The target is a CBM2 domain-containing protein, possibly a single domain of it.

Target sequence: MAVYSVVNSWSGGFQGSVEVMNHGTSPLNGWAVQWKPGTGTTIGSAWNGALTKGSDGSVTVRNVDHNRVINPDGSVTFGFTATSSGNNFPVGTIGCVG

Starting nanobody, numbered sequentially along the chain: QVQLQESGGGLVQAGGSLRLSCAVSGSTSNIYYMGWYRQAPGKQREFVASIHQYGGTSYRDSVKGRFTISRDNAKNTVYLQMNSLKPEDTAVYYCNARSRASSNDTEAQKYWGQGTQVTVSS

Modelled complex:
Amino acid sequence: MAVYSVVNSWSGGFQGSVEVMNHGTSPLNGWAVQWKPGTGTTIGSAWNGALTKGSDGSVTVRNVDHNRVINPDGSVTFGFTATSSGNNFPVGTIGCVG
Amino acid sequence: QVQLQESGGGLVQAGGSLRLSCAVSGSTSNIYYMGWYRQAPGKQREFVASIHQYGGTSYRDSVKGRFTISRDNAKNTVYLQMNSLKPEDTAVYYCNARSRASSNDTEAQKYWGQGTQVTVSS
Repeated sequence: MAVYSVVNSWSGGFQGSVEVMNHGTSPLNGWAVQWKPGTGTTIGSAWNGALTKGSDGSVTVRNVDHNRVINPDGSVTFGFTATSSGNNFPVGTIGCVG
Repeated sequence: QVQLQESGGGLVQAGGSLRLSCAVSGSTSNIYYMGWYRQAPGKQREFVASIHQYGGTSYRDSVKGRFTISRDNAKNTVYLQMNSLKPEDTAVYYCNARSRASSNDTEAQKYWGQGTQVTVSS
């Protein structure tokens, strides 16, 4: 499960943080978070995760080597920047694959 | 500092309902996650339900469709409505909050309540 929050916002952009949590009973070995930003929002960069942008407007952030494993009750956080012509990205929960 | 105080636990027969409350006080502006966890005797603590600051929710599979997490912003309180209770739901239920320590910080600060006992008899 991935939980999004806004760390900082300004005119034309914001900084987001995503906590990727293992709510299961077994270790996750590798993770990815995928979502489709709203119209007028563009993801710029990411850290603590590997960003890939799809041709359909979707974005994916995958684990890096050092944060690949998430034990039960554990989590990993990655951050990103975005440009937006409106309000902050409004999704409270983002689907993840692990 | 964030303080969490649970209430609403008790003894109920299987099939019954309870509503847990978690009153939140202190520096609440940076809280991005509220969750309910539970721990039965001799078992590890496990996730039950969560609500994000923007309204998204998530549930453990075994409670999905039976439990509902919600928030009343006017009362600074998070609720867990528990319907169709089963004996396997018996546990101490804990409220959890997560806040950002600072801008650009990758570490969350985690806060826990004292827990409230839920006992479901067969």

All structures and binding effects described here are inferred by computation, not measured.

The first candidate changes the nanobody's Ser58 to Ala in CDR2 and Ser103 to Tyr in CDR3. Ser58 rests against target Met1, while Ser103 only grazes target Val7. The predicted effect is neutral, and the starting design remains the parent sequence. The variant cannot be placed reliably on the target, so its contacts are unknown.

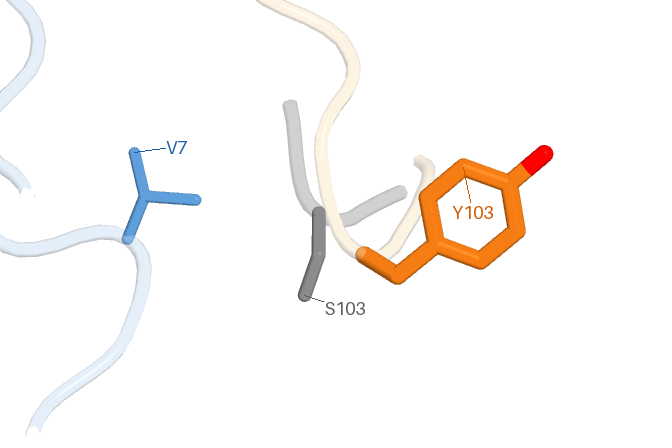
Ser103 to Tyr near target Val7, with the old side chain gray, the new one orange and the target blue. Only one of the repeated predictions is pictured each time, with dashes for its possible hydrogen bonds; the text follows the consensus of the predictions, so the two can differ.

The next candidate changes Thr57 to Phe in CDR2 and Ala108 to Val in CDR3. Thr57 makes no consistent target contact, and Ala108 brushes target Glu19. It scores above the parent sequence, and both changes are kept. Phe57 stays clear of the target, whereas Val108 sits against Glu19. Binder Asp105 gains a backbone hydrogen bond to target Ser17, and binder His52 loses one to target Tyr4. Valine's extra bulk may fill a gap, although neither change is tested alone.

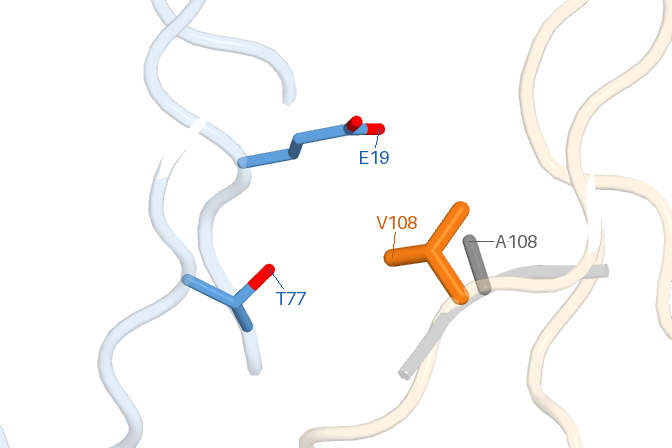
Ala108 to Val, with target Glu19 and Thr77.

Ser50 to Lys alters a CDR2 residue in slight contact with target Met1. The predicted effect is strongly negative, and no dependable binding geometry emerges. A long, charged side chain may not fit beside this hydrophobic part of the target.

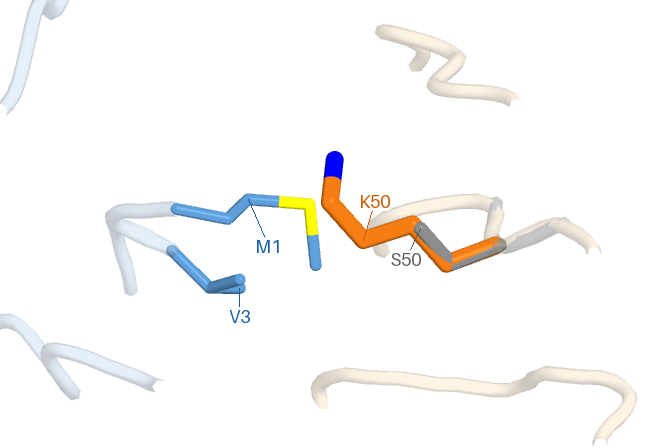
Ser50 to Lys, overlaid on the parent's pose, with target Met1 and Val3.

Two CDR3 changes follow, Arg98 to Lys and Thr106 to Tyr. Arg98 lies against target Glu19 and Met21 and forms a salt bridge with Glu19, while Thr106 skims target Thr77. This candidate scores below the parent sequence. Lys98 keeps the salt bridge but loses the packing, and Tyr106 reaches target Val7 and Gln15, hydrogen bonding to the latter. The salt bridge from binder Arg45 to target Asp73 also disappears. Charge alone may not replace arginine's broad guanidinium group, though Tyr106 could share the blame.

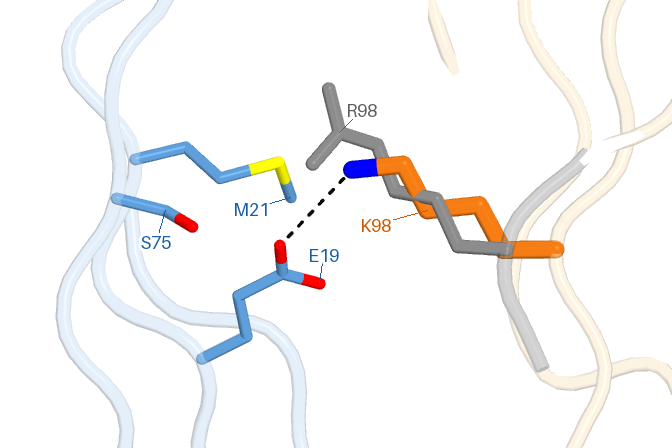
Arg98 to Lys, with target Glu19, Met21 and Ser75.

Tyr32 to Ile in CDR1 is paired with Arg98 to Tyr. Both original residues engage target Glu19, Tyr32 through a hydrogen bond and Arg98 through its salt bridge, and Tyr32 also covers target Val3 and Ser5. The variant scores far below the parent sequence, and its placement is uncertain. Removing both polar partners of Glu19 is a plausible cause.

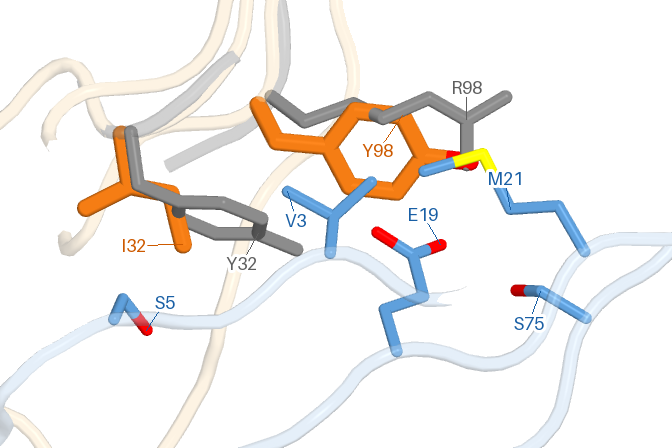
Tyr32 to Ile and Arg98 to Tyr, overlaid on the parent's pose, with target Val3, Ser5, Glu19 and Met21.

Arg100 to Tyr replaces a CDR3 residue that touches target Val7 and hydrogen bonds to the backbone of target Val6. The predicted effect is positive, and Tyr100 enters the parent sequence. It lies against target Val7 and Ser17 and hydrogen bonds to Ser17, which loses its bond to binder Asp105. A rigid ring with a polar tip probably suits these small strand residues better than a flexible, charged chain.

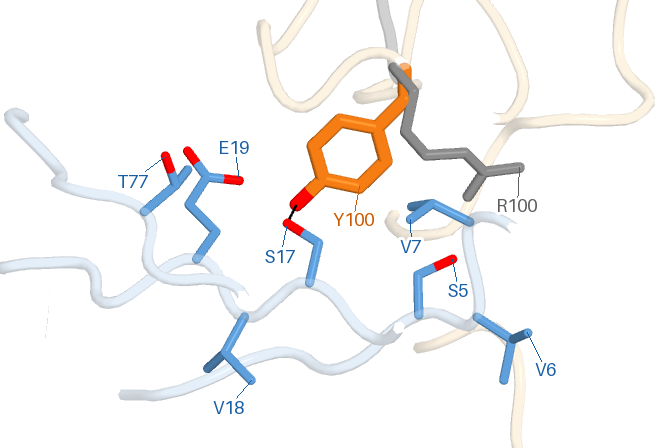
Arg100 to Tyr, with target Ser5, Val6, Val7 and Ser17.

Gly56 to Val in CDR2 is combined with Thr106 to Ile. Gly56 has no regular target partner, and Thr106 lightly touches target Gln15, Ser17 and Thr77. The pair scores below the parent sequence. Val56 remains off the target, while Ile106 meets target Asn48, Thr77 and Phe78. These added contacts do not explain the decline.

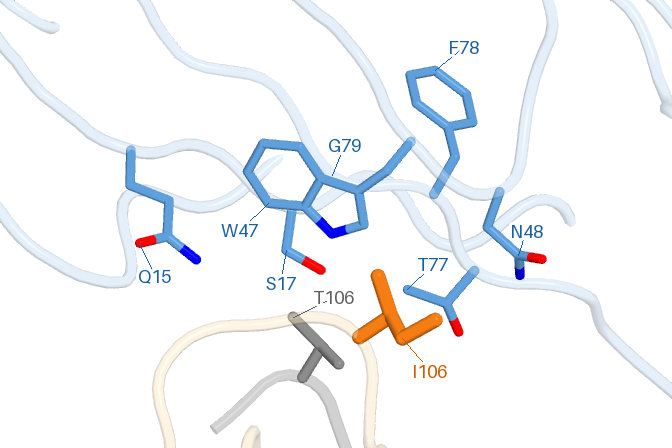
Thr106 to Ile, with target Gln15, Ser17, Asn48, Thr77 and Phe78.

Another candidate changes Tyr54 to Gln in CDR2 and Val108 to Lys. Tyr54 leans on target Tyr4 and hydrogen bonds to the target's Val6 backbone, and Val108 contacts target Glu19. The predicted effect is strongly negative, with no trustworthy model of the complex. Losing the ring or crowding Glu19 could each be responsible. A nearby acid evidently does not guarantee a benefit from lysine.

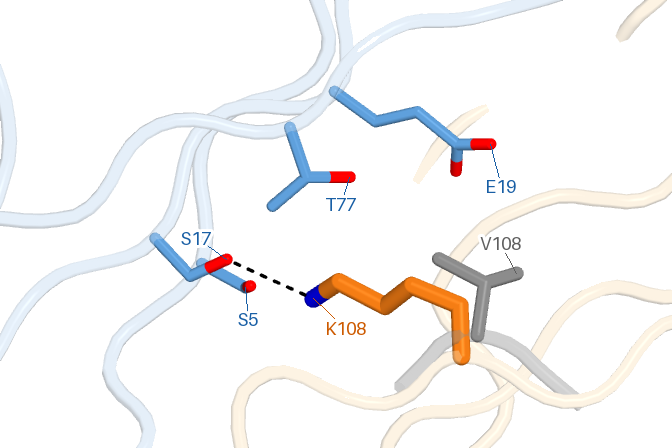
Val108 to Lys, with target Ser5, Ser17, Glu19 and Thr77.

Thr106 to Ile is now joined by Ser58 to Arg. Thr106 grazes target Gln15, Ser17 and Thr77, and Ser58 only just reaches target Met1. This combination scores above the parent sequence and replaces it. Arg58 settles against Met1, and Ile106 against target Trp47 and Asn48. The binder's framework residues Tyr37 and Gln44 gain contact with target loop residues His23 and Thr25, respectively. Longer side chains probably help close both sites, but Ile106's earlier result suggests that its value depends on the accompanying change.

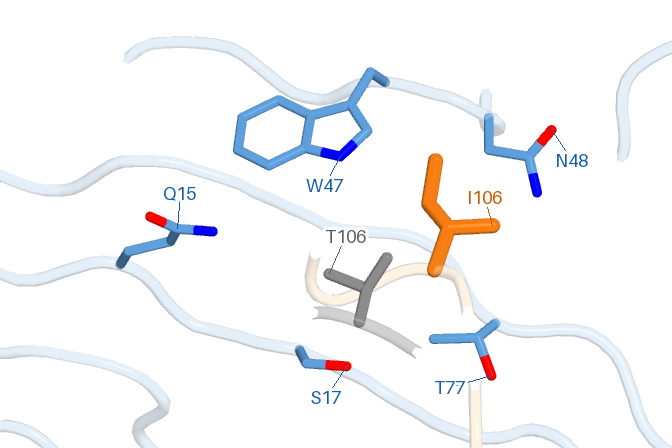
Thr106 to Ile, with target Gln15, Ser17, Trp47, Asn48 and Thr77.

Arg58 to Tyr and Tyr100 to Arg alter residues resting on target Met1 and Val7, respectively. The predicted effect is negative. Tyr58 still contacts Met1, and Arg100 keeps Val7 and regains its bond to the target's Val6 backbone. However, binder Tyr37 loses a hydrogen bond to target His23, and binder Gln44 leaves target Thr25. The result fits the earlier preference for tyrosine at 100, though position 58 may contribute.

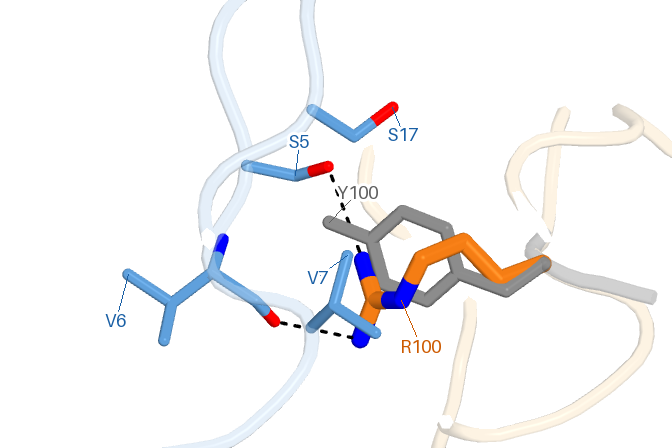
Tyr100 to Arg, with target Ser5, Val6, Val7 and Ser17.

His52 to Thr shortens a CDR2 side chain that sits on target Val3. The candidate scores below the parent sequence. Thr52 scarcely reaches Val3, and binder Tyr37 no longer nestles against target His23. Threonine is probably too short to cover the valine as the imidazole ring does.

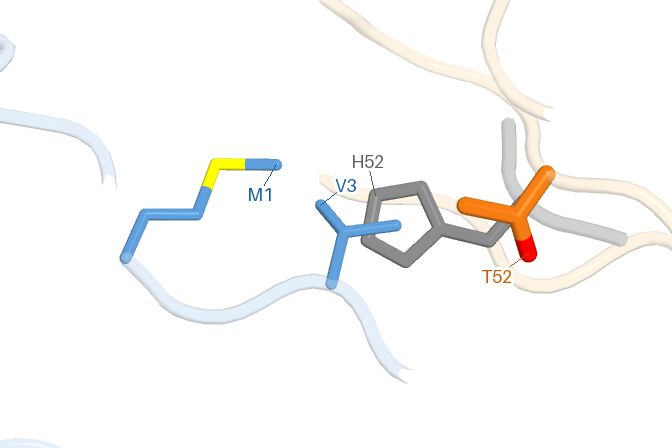
His52 to Thr, with target Met1 and Val3.

Tyr100 to Thr removes the ring lying against target Val7. Here the predicted effect is negative. Thr100 still touches Val7, but the framework's packing against target His23 and Thr25 is lost. With both arginine and threonine faring worse, tyrosine's shape may help set how the whole nanobody sits.

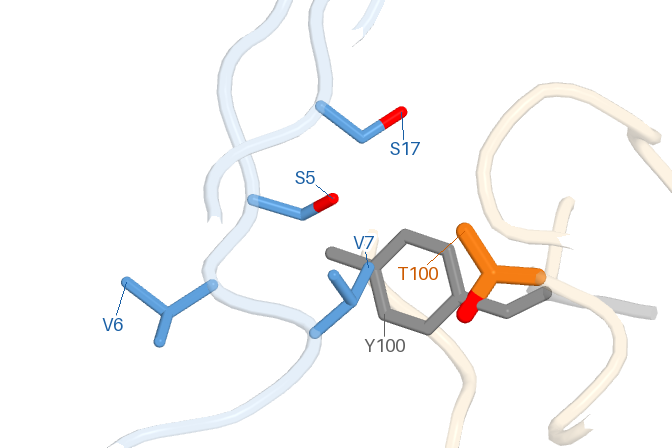
Tyr100 to Thr, with target Ser5, Val6, Val7 and Ser17.

Tyr33 to Asp in CDR1 accompanies Arg98 to Phe. Tyr33 covers target Val3 and Met21, and Arg98 contacts Met21 while pairing with target Glu19. The candidate falls far below the parent sequence in score, without a credible bound arrangement. Placing an acid on a hydrophobic patch and removing the salt bridge are both likely to be costly.

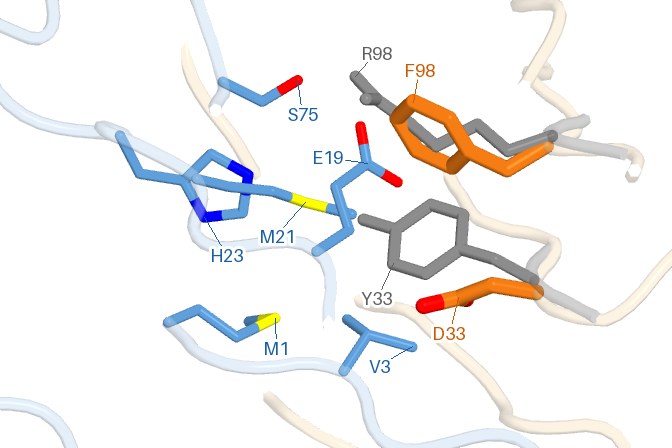
Tyr33 to Asp and Arg98 to Phe, overlaid on the parent's pose, with target Val3, Glu19 and Met21.

Tyr32 to Ser is tested with Asp105 to Val in CDR3. Tyr32 contacts target Val3 and Ser5 and hydrogen bonds to target Glu19. Asp105 touches target Val7 and Trp47 and hydrogen bonds to target Gln15, Trp47 and, through its backbone, Ser17. The predicted effect is strongly negative. Ser32 offers only a hydrogen bond to Ser5, and binder Tyr100 shifts from Val7 to Glu19. Val105 preserves the packing and backbone bond but cannot make side-chain hydrogen bonds. The missing ring and lost polar pairings probably both matter.

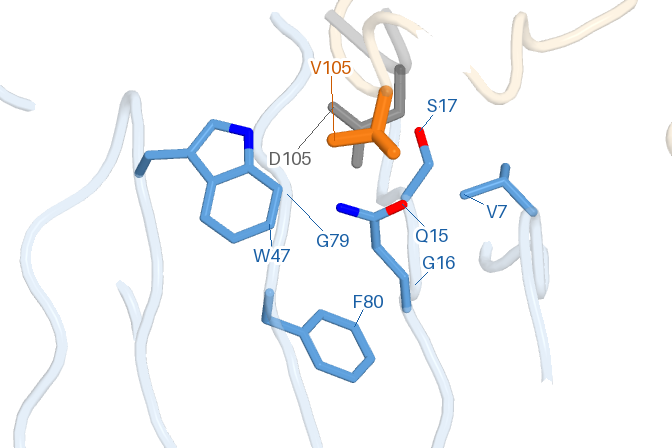
Asp105 to Val, with target Val7, Gln15, Ser17 and Trp47.

Gly56 to Val and Phe57 to Thr alter neighboring CDR2 residues, neither in sustained contact with the target. The variant scores above the parent sequence, and both changes are carried forward, restoring the original Thr57. The new residues also stay off the target, so direct contacts offer no explanation. An effect on loop shape is possible, and it would depend on context, since Val56 appeared earlier in a lower-scoring candidate.

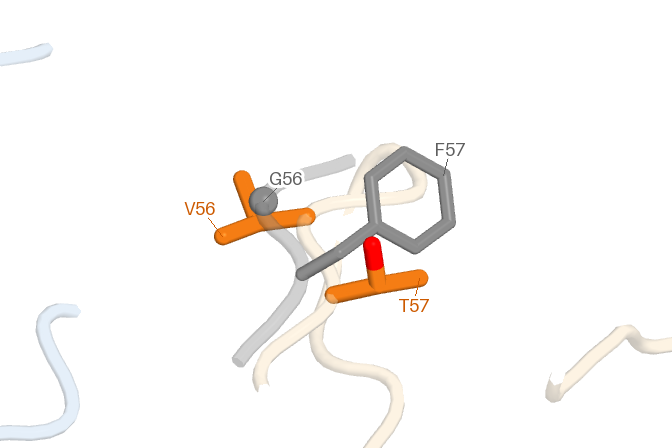
Gly56 to Val and Phe57 to Thr, with no target residue near enough to draw.

His52 to Thr is tried in this new background, where the histidine still rests on target Val3. The predicted effect is negative again. Thr52 only brushes Val3, and binder Gln53 loses its contact with target Ser5 and its bond to the target's Val6 backbone. New hydrogen bonds from binder Tyr54 to that backbone and binder Lys110 to target Ser75 apparently do not compensate.

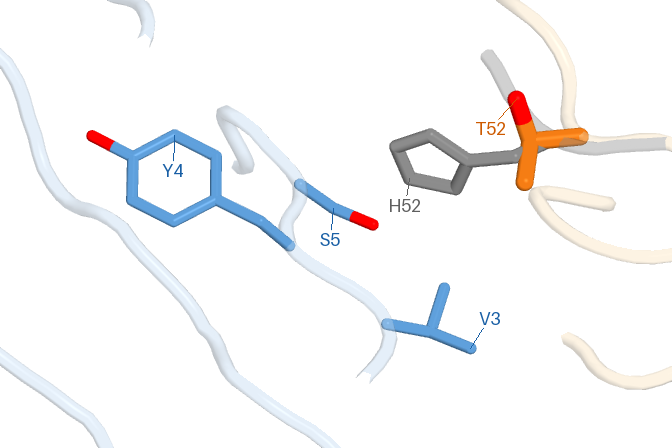
His52 to Thr, with target Val3, Tyr4 and Ser5.

His52 to Thr is next combined with Ser99 to Thr in CDR3. His52 covers target Val3, whereas Ser99 has no lasting target contact. The pair scores below the parent sequence. Thr99 makes no steady contact either, Thr52 hardly meets Val3, and binder Tyr54 takes over from Gln53 at target Ser5 and Val6. Poor coverage of Val3 remains the likely weakness.

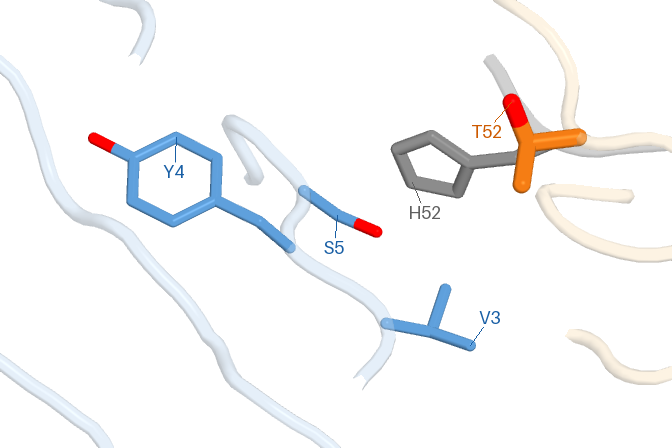
His52 to Thr, with target Val3, Tyr4 and Ser5.

Arg58 to Ser is paired with Ser99 to Thr. Arg58 lies along target Met1, while Ser99 does not engage the target. The predicted effect is negative. Ser58 makes only glancing contact with Met1, and Thr99 stays uninvolved. Binder Gln44 and Gln53 lose their target contacts, although binder Tyr100 and Ser103 gain hydrogen bonds to target Ser17 and Gln15, respectively. Arginine's reach probably helps, but Thr99 is not tested alone.

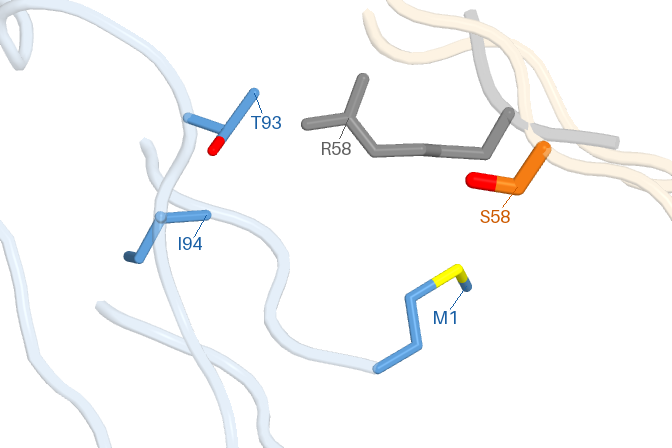
Arg58 to Ser, with target Met1, Thr93 and Ile94.

The best design is the parent sequence carrying Val56, Arg58, Tyr100, Ile106 and Val108. It scores far above the start, and its interface is predicted with confidence.

Final sequence: QVQLQESGGGLVQAGGSLRLSCAVSGSTSNIYYMGWYRQAPGKQREFVASIHQYGVTRYRDSVKGRFTISRDNAKNTVYLQMNSLKPEDTAVYYCNARSYASSNDIEVQKYWGQGTQVTVSS

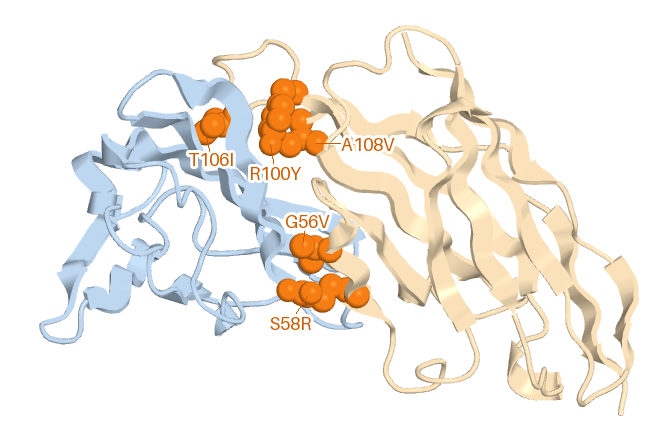
The final complex, with the target pale blue, the nanobody pale orange and side chains differing from the start as orange spheres.

The predictions favor a binder that covers the target's exposed strands with rings and long side chains. Binder Tyr32, Tyr33, His52 and Arg58 together cover target Met1, Val3 and Met21. Target Glu19 is served by the salt bridge from binder Arg98, the hydrogen bond from Tyr32 and a compact hydrophobic neighbor, Val108. Binder Tyr100 contacts target Val7 and hydrogen bonds to target Ser5, while Ile106 provides a nonpolar surface for target Trp47, Asn48, Thr77 and Phe78. Binder Gln53 and Tyr54 extend the interface to the target's Val6 backbone and Phe89, and framework residues Tyr37, Gln44, Arg45 and Phe47 engage target His23, Thr25 and Asp73.

Single changes support keeping tyrosine at binder position 100 and histidine at 52, and avoiding lysine at 50. With less certainty, paired changes argue against replacing Arg98, removing the rings at 32, 33 or 54, shortening Arg58, giving up the polar Asp105 or placing lysine at 108.